# A nanobody interface, substitution by substitution

The target was a DUF6455 domain-containing protein from Methyloceanibacter.

Target sequence: MPNSRLLWPTREELRQRYELMDRMMETRGVDVLAALRVDGGLAFIEARAKCRYCQHEGVCRHWLASEGQRGPADFCPNAAFFKSLIES

Starting nanobody, numbered sequentially along the chain: EVQLVESGGGLVQPGGSLRLSCTASGMISSLNVMGWYRQAPGNQRELAATILTSGYTVYADSVKGRFTISRDKNTVYLQMNSLKPEDTAVYYCHLEQGTGGIYNPQYWGQGTQVTVSS

Here is the predicted structure of the unmutated complex.
């Protein structure tokens, strides 16, 4: 059997998770440069880790397919982080 | 580099408990992710539980409420209660370093066998 999940997260899973997070930030209007500066960059690293290990990928993809029209993204472990960067 | 040393596996009866531990040594970033993956024969390796340096945790649905992950600096613990035969697997300690880049270094332990059998 190919070992596609032996080193989870795989490189492909990392790329996909980064794309999902980037699309979430774009759809919600998050200022990426501001996000990268929070807590000297450590908050962004934490946000990436939360998304990488998130178990709501399917819900996330459905929400993104609706372009955010399904309301707040409360399923997202980074919801509070993103909200803090679009309301300031 | 980084080395992971696991302990605590073994044979227990259904309903029993085990506590796994894993200590990471070497050059470890201040932000990292530690956790446990498991692999039963014929299956793919799957996440059991993970914990970030911040204390944020993620559990697989199959273990939630029965397993508790915790950490003390670079040592991670997995308290496994109410064990079931389907928990039988090799449990691997995992560490992912936060580097600020796209590719975070990942490290794996040698694995420790957990067998739940009457």
């Amino acid at each position: 059997m190919p070992n596609s999940r032996l080193l989870w997260p795989t490189r492909e899973e990392l790329r996909q998770r980064y794309e999902l997070m980037d699309r979430m930030m774009e759809t919600r209007g998050v200022d990426v440069l501001a996000a990268l500066r929070v807590d000297g960059g450590l908050a962004f690293i934490e946000a990436r880790a939360k998304c990488r290990y998130c178990q709501h990928e399917g819900v996330c993809r459905h929400w993104l397919a609706s372009e955010g029209q399904r309301g707040p993204a409360d399923f997202c472990p980074n919801a509070a982080f993103f909200k803090s960067l679009i309301e300031s | 580099e980084v080395q992971l040393v696991e302990s605590g596996g073994g044979l227990v009866q259904p309903g029993g408990s085990l506590r796994l531990s894993c200590t990471a040594s070497g050059m470890i970033s201040s932000l990292n992710v530690m956790g446990w993956y498991r692999q039963a024969p014929g299956n793919q390796r799957e996440l059991a539980a993970t914990i970030l340096t911040s204390g944020y945790t993620v559990y697989a649905d199959s273990v939630k409420g029965r397993f508790t992950i915790s950490r003390d600096k670079n040592t991670v613990y997995l308290q496994m209660n109410s064990l079931k035969p389907e928990d039988t697997a090799v449990y691997y300690c995992h560490l992912e370093q936060g580097t600020g880049g796209i590719y975070n270094p990942q490290y794996w332990g040698q694995g420790t066998q957990v067998t739940v059998s009457s």

All structures and outcomes here came from computational prediction, and none was measured.

## CDR3 and CDR2

Carrying N104P in CDR3, the binder was predicted to hold the target about as strongly as its parent, the starting design. Asn104 had only grazed the target's Arg52, and proline grazed both Arg52 and Tyr18. Small contact gains elsewhere brought no clear benefit, and the substitution was dropped.

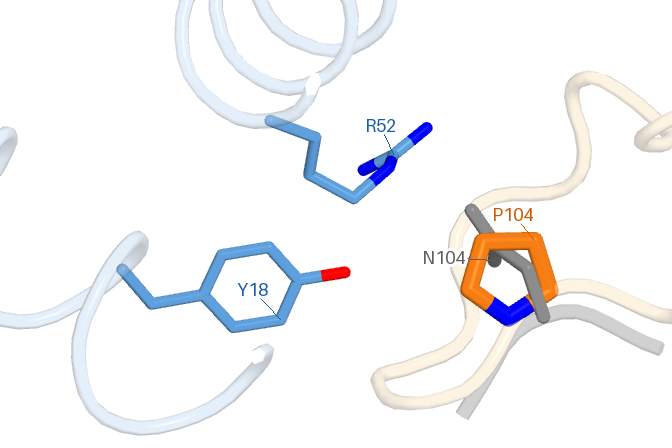
N104P beside the target's Tyr18 and Arg52, with the old side chain gray, the new one orange and target residues blue. These views use one predicted model apiece and draw its polar contacts as dashes; the text follows the consensus of the predictions, so the two can differ.

Per the model, Y56V in CDR2 with G101A in CDR3 probably lowered affinity. Tyr56 had rested against the target's Lys50, while Gly101 hardly reached its Tyr18. The variant could not be placed reliably and was discarded. Valine may have been too short to replace the ring.

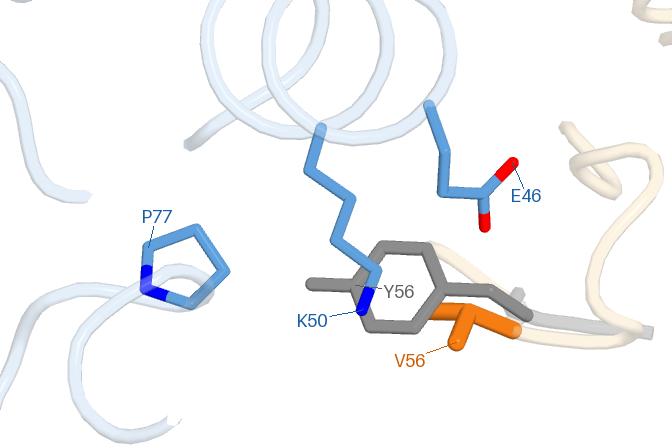
Y56V overlaid on the parent's pose, with the target's Glu46, Lys50 and Pro77.

The G100F, G101A variant, altered in CDR3, engaged the target more strongly than the parent in the prediction. Gly100 had merely brushed the target's Ile45, whereas phenylalanine lay against Gly41, Phe44 and Ile45. The backbones of both new residues also hydrogen-bonded to the target's Arg48. Covering a hydrophobic patch plausibly helped, although the pair shared the credit. This became the parent.

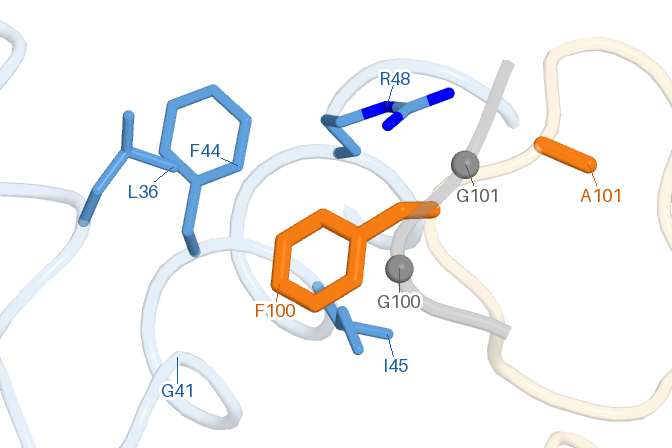
G100F and G101A with the target's Leu36, Gly41, Phe44, Ile45 and Arg48.

Introducing S54D in CDR2 and F100I in CDR3 sharply decreased predicted affinity, leaving no dependable pose. Ser54 had hydrogen-bonded to the target's Glu46, so aspartate may have set like charges together. Isoleucine also removed the ring from the hydrophobic patch. Either could have mattered, and neither was kept.

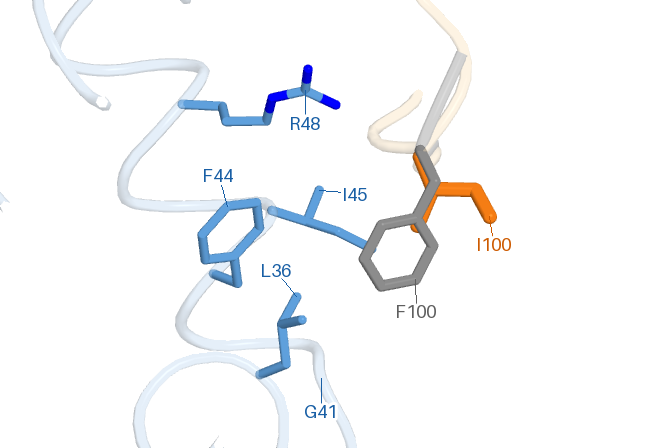
F100I with the target's Leu36, Gly41, Phe44, Ile45 and Arg48.

## Around the target's Arg52 and Tyr53

With V58N in CDR2, the modelled complex stayed about as strong as before. Valine had leaned on the target's Gln55. Asparagine instead met the target's Tyr53 and hydrogen-bonded to its backbone. Gains and losses elsewhere seemed to balance, and the parent remained.

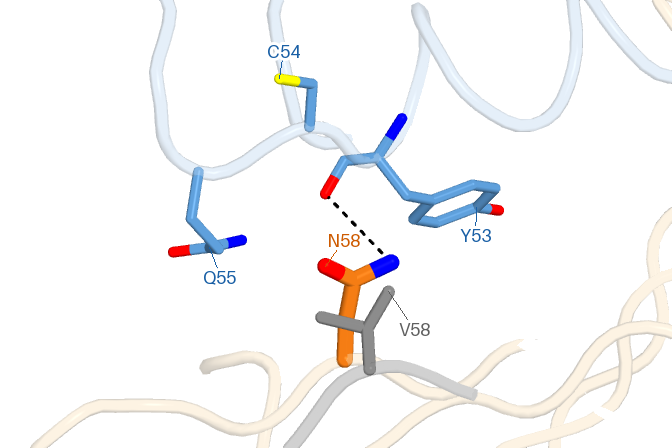
V58N with the target's Tyr53, Cys54 and Gln55.

Carrying Y59H in CDR2 and E96R in CDR3, the binder formed a far weaker predicted interaction and had no reliable placement. The backbone of Tyr59 had bonded to the target's Gln55. Glu96 had made a salt bridge with the target's Arg52, hydrogen-bonded to Tyr53 and touched Trp8. Charge reversal beside Arg52 was the likelier culprit, and the pair was rejected.

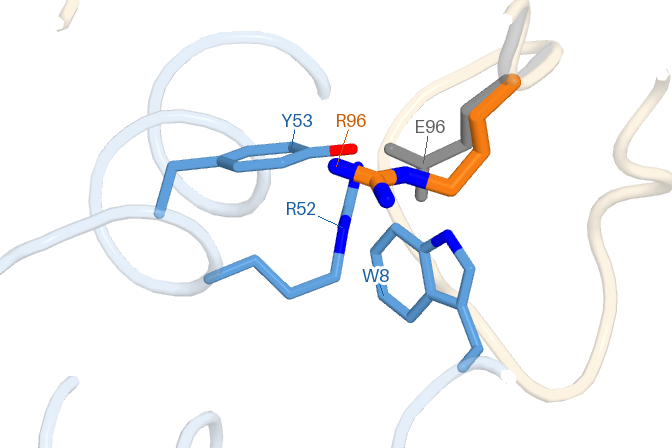
E96R overlaid on the parent's pose, with the target's Trp8, Arg52 and Tyr53.

According to the model, E96M with N104D, both in CDR3, probably cut affinity severely. No trustworthy pose emerged. Methionine could not reproduce the salt bridge of Glu96, and an acid at position 104, on the fringe of the target's Arg52, apparently could not compensate. The parent stood.

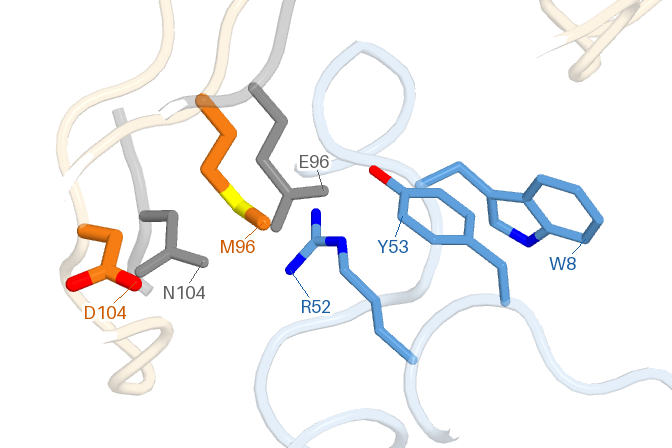
E96M and N104D with the target's Trp8, Arg52 and Tyr53.

## Along the target's Leu42 to Lys50 helix

The variant with L31S in CDR1 and L52F in CDR2 was predicted to engage the target about as strongly as the parent. Serine retained the contact of Leu31 with the target's Leu42 but lost Glu46. Phenylalanine kept the contacts of Leu52 with the target's Glu46 and Ala49, adding Lys50 and Tyr53. Shrinking one side chain may have offset enlarging the other, and neither was adopted.

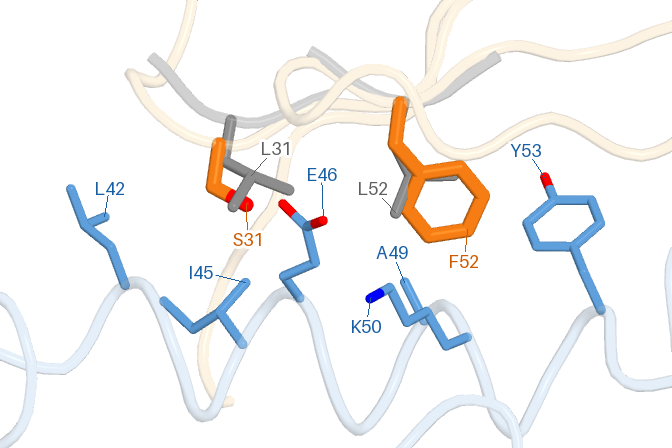
L52F and L31S with the target's Leu42, Ile45, Glu46, Ala49, Lys50 and Tyr53.

Introducing L31I in CDR1 and Y56R in CDR2 greatly reduced computed affinity. Leu31 had touched the target's Leu42 and Glu46, and Tyr56 its Lys50 and Pro77. The variant had no convincing pose and was set aside. Isoleucine was the milder change, so suspicion fell on replacing a ring with a positive charge beside lysine.

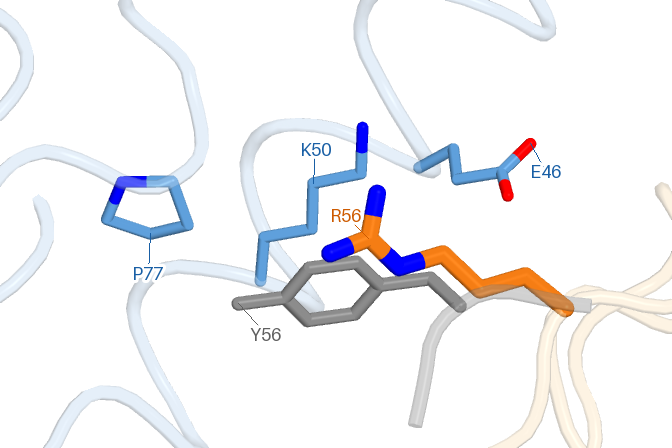
Y56R with the target's Glu46, Lys50 and Pro77.

Owing to A101L in CDR3, the predicted complex weakened. Alanine's backbone had hydrogen-bonded to the target's Arg48, whereas leucine lost that bond and only skimmed Tyr18. Binder Leu31, Leu52 and Phe100 also shed contacts, suggesting that the added bulk disturbed the fit. Alanine stayed.

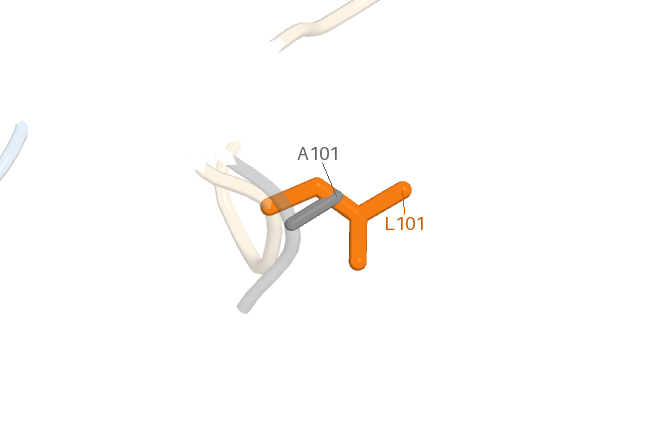
A101L, with no target residue near enough to be drawn.

Carrying L52R in CDR2 and Q106L in CDR3, the binder was expected to bind far more weakly and could not be positioned with confidence. Leu52 had lain against the target's Glu46 and Ala49, and Gln106 had touched and hydrogen-bonded to its Trp8. Arginine put a charge into a packing site, while leucine removed a polar group. Their effects could not be separated, and both were dropped.

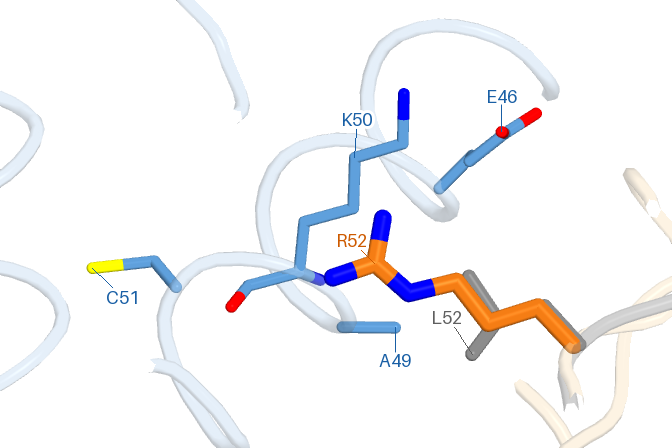
L52R overlaid on the parent's pose, with the target's Glu46, Ala49, Lys50 and Cys51.

Per the model, Y56W in CDR2 probably boosted affinity. Tryptophan preserved tyrosine's contacts with the target's Lys50 and Pro77 and also reached Tyr53, which binder Val58 now touched too. The broader ring seemed to cover this surface better, consistent with the poorer valine and arginine variants. This became the parent.

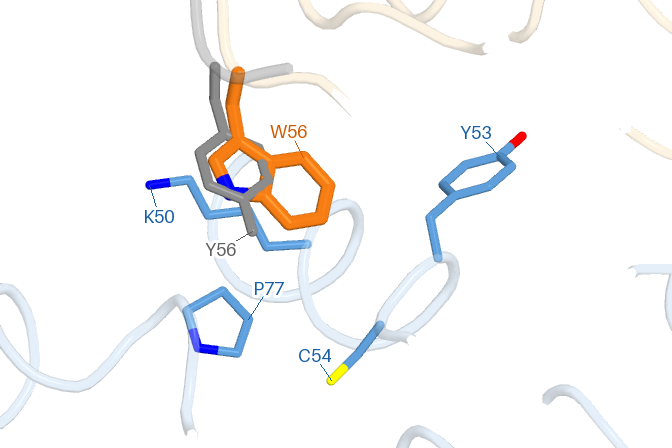
Y56W with the target's Lys50, Tyr53, Cys54 and Pro77.

## The CDR3 loop and binder position 54

The G98R, N104P variant, altered in CDR3, engaged the target far less strongly in the model. Gly98 had just skirted the target's Ile45, and arginine settled against Ala49. Pro104 made no lasting contact. Binder Phe100 lost its backbone bond to the target's Arg48, and Ile102 left the target's Tyr18. Because N104P alone had been neutral earlier, arginine was the likelier cause. The pair was discarded.

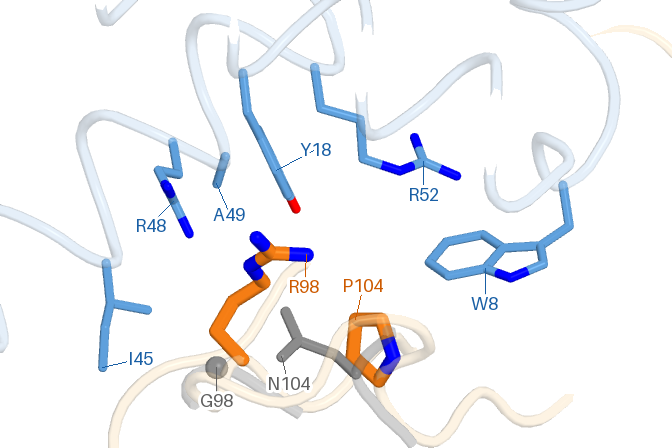
G98R and N104P with the target's Trp8, Tyr18, Ile45, Arg48, Ala49 and Arg52.

Introducing S54G in CDR2 and Y103S in CDR3 decreased predicted affinity. Glycine gave up serine's hydrogen bond to the target's Glu46. Tyr103 had covered the target's Arg11 and Leu14, but serine scarcely reached Leu14. Both truncations removed contacts, and the parent was retained.

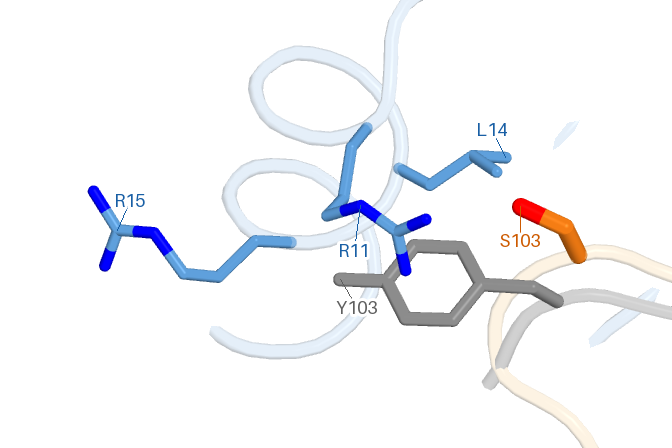
Y103S with the target's Arg11, Leu14 and Arg15.

Owing to S54H in CDR2 and T99Y in CDR3, the modelled complex weakened greatly. Histidine lay against the target's Leu42 and Glu46 without serine's hydrogen bond. Thr99 had been marginal, whereas tyrosine met the target's Ile45, Glu46 and Ala49. Binder Leu31 and Phe100 lost contacts, so the new rings may have displaced better interactions. Neither was kept.

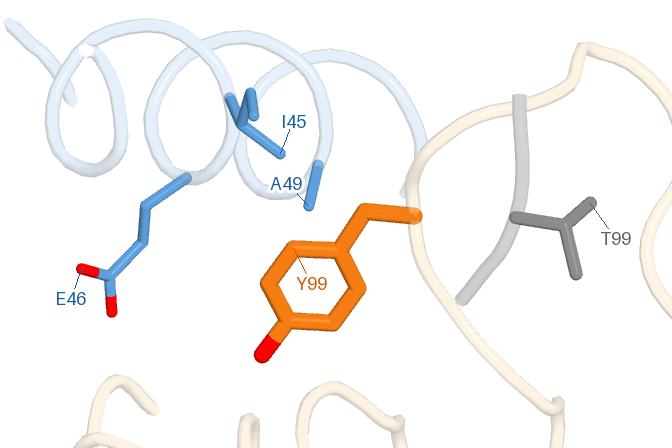
T99Y, with the parent overlaid on the variant's pose, beside the target's Ile45, Glu46 and Ala49.

Carrying L52K in CDR2 and Y103N in CDR3, the binder formed a much weaker predicted interaction, with no credible pose. Lysine replaced the leucine against the target's Glu46 and Ala49, and asparagine replaced the ring over its Arg11 and Leu14. Lost nonpolar surface at either site could have explained this. The parent remained.

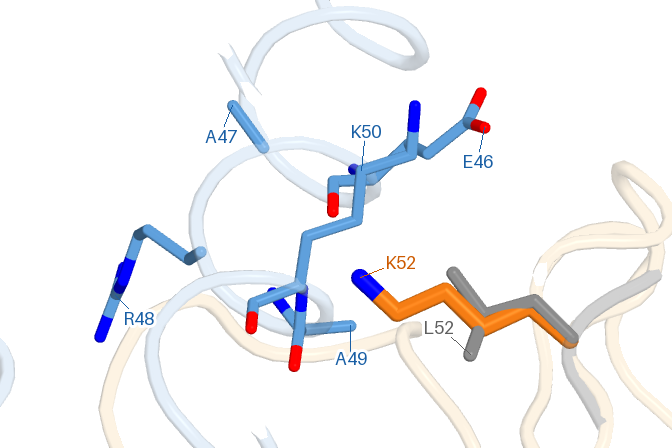
L52K overlaid on the parent's pose, with the target's Glu46, Ala47, Arg48, Ala49 and Lys50.

By the model's account, H94M with N104P, both in CDR3, probably raised affinity. His94 had lightly touched the target's Trp8 and Tyr53, and methionine only brushed Tyr53. Proline now sat against the target's Arg52, which asparagine had only grazed, and binder Glu96 gained packing with the target's Tyr53. Binder Tyr59 and Phe100 lost backbone bonds, however, so the contacts explained the gain only partly. Proline may have shaped the loop, but it had not helped alone in the starting design. The pair became the parent.

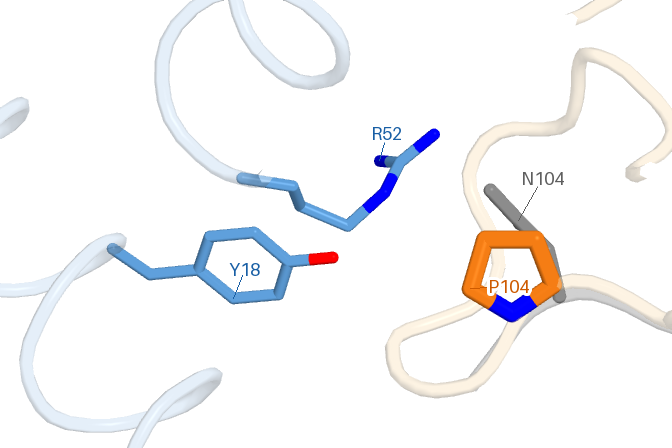
N104P with the target's Tyr18 and Arg52.

The variant with S54T in CDR2 and E96A in CDR3 was predicted to engage the target far less strongly than the parent, and its pose was unresolved. Threonine preserved a hydroxyl for the target's Glu46, but alanine could form neither the salt bridge to its Arg52 nor the hydrogen bond to its Tyr53. The pair was rejected.

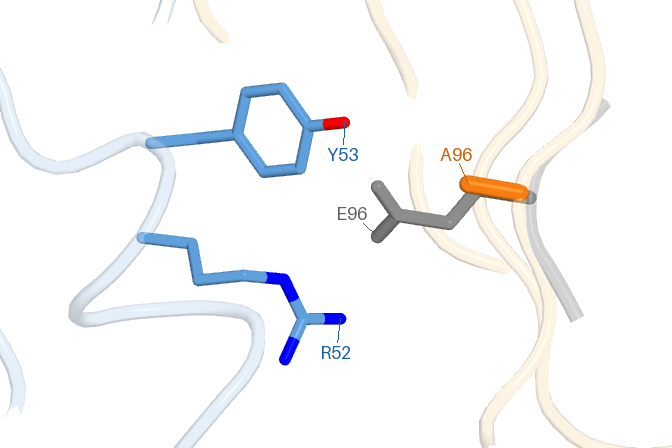
E96A overlaid on the parent's pose, with the target's Arg52 and Tyr53.

Introducing S54T alone left predicted affinity essentially unchanged, so the parent stayed. Threonine maintained serine's hydrogen bond to the target's Glu46 and added some packing there. This tolerance pointed to E96A as the cause of the preceding loss.

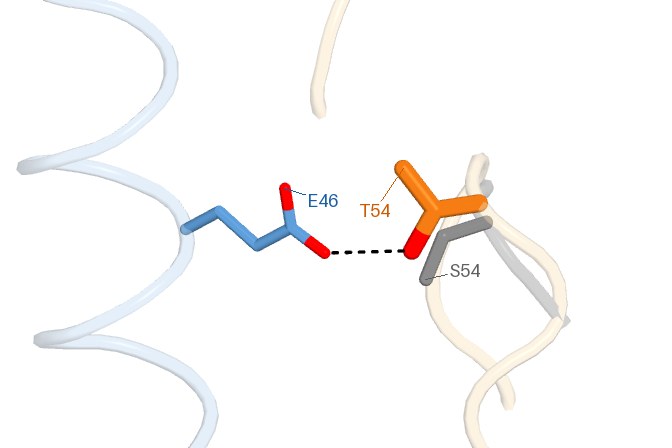
S54T with the target's Glu46.

## The whole interface

The best design combined Y56W, H94M, G100F, G101A and N104P. Its interface was modelled with confidence, and it was predicted to bind far better than the starting nanobody.

Final sequence: EVQLVESGGGLVQPGGSLRLSCTASGMISSLNVMGWYRQAPGNQRELAATILTSGWTVYADSVKGRFTISRDKNTVYLQMNSLKPEDTAVYYCMLEQGTFAIYPPQYWGQGTQVTVSS

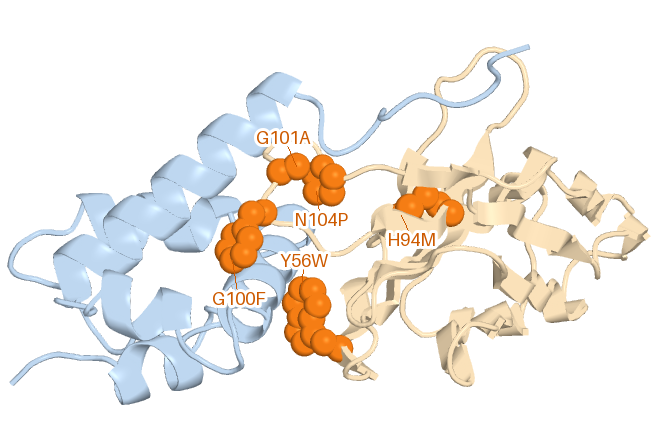
The final complex, with the target pale blue, the binder pale orange and side chains that differ from the start as orange spheres.

The predictions favored glutamate at binder position 96, paired with the target's Arg52 and Tyr53, and a small hydroxyl side chain at 54 for the target's Glu46. They also favored aromatic rings: tryptophan at 56 over the target's Lys50, Tyr53 and Pro77, phenylalanine at 100 over its Gly41, Phe44 and Ile45, and tyrosine at 103 by its Arg11 and Leu14. Binder position 52 suited a hydrophobic residue and 101 a small one, while Met94 and Pro104 were favored as a pair.

The predictions argued against removing the acid at 96 or enlarging 101 to leucine. With less certainty, since these changes came in pairs, they also disfavored positive charges at 52, 56 or 98, aspartate at 54, a bulky ring at 99, and loss of the rings at 56, 100 or 103.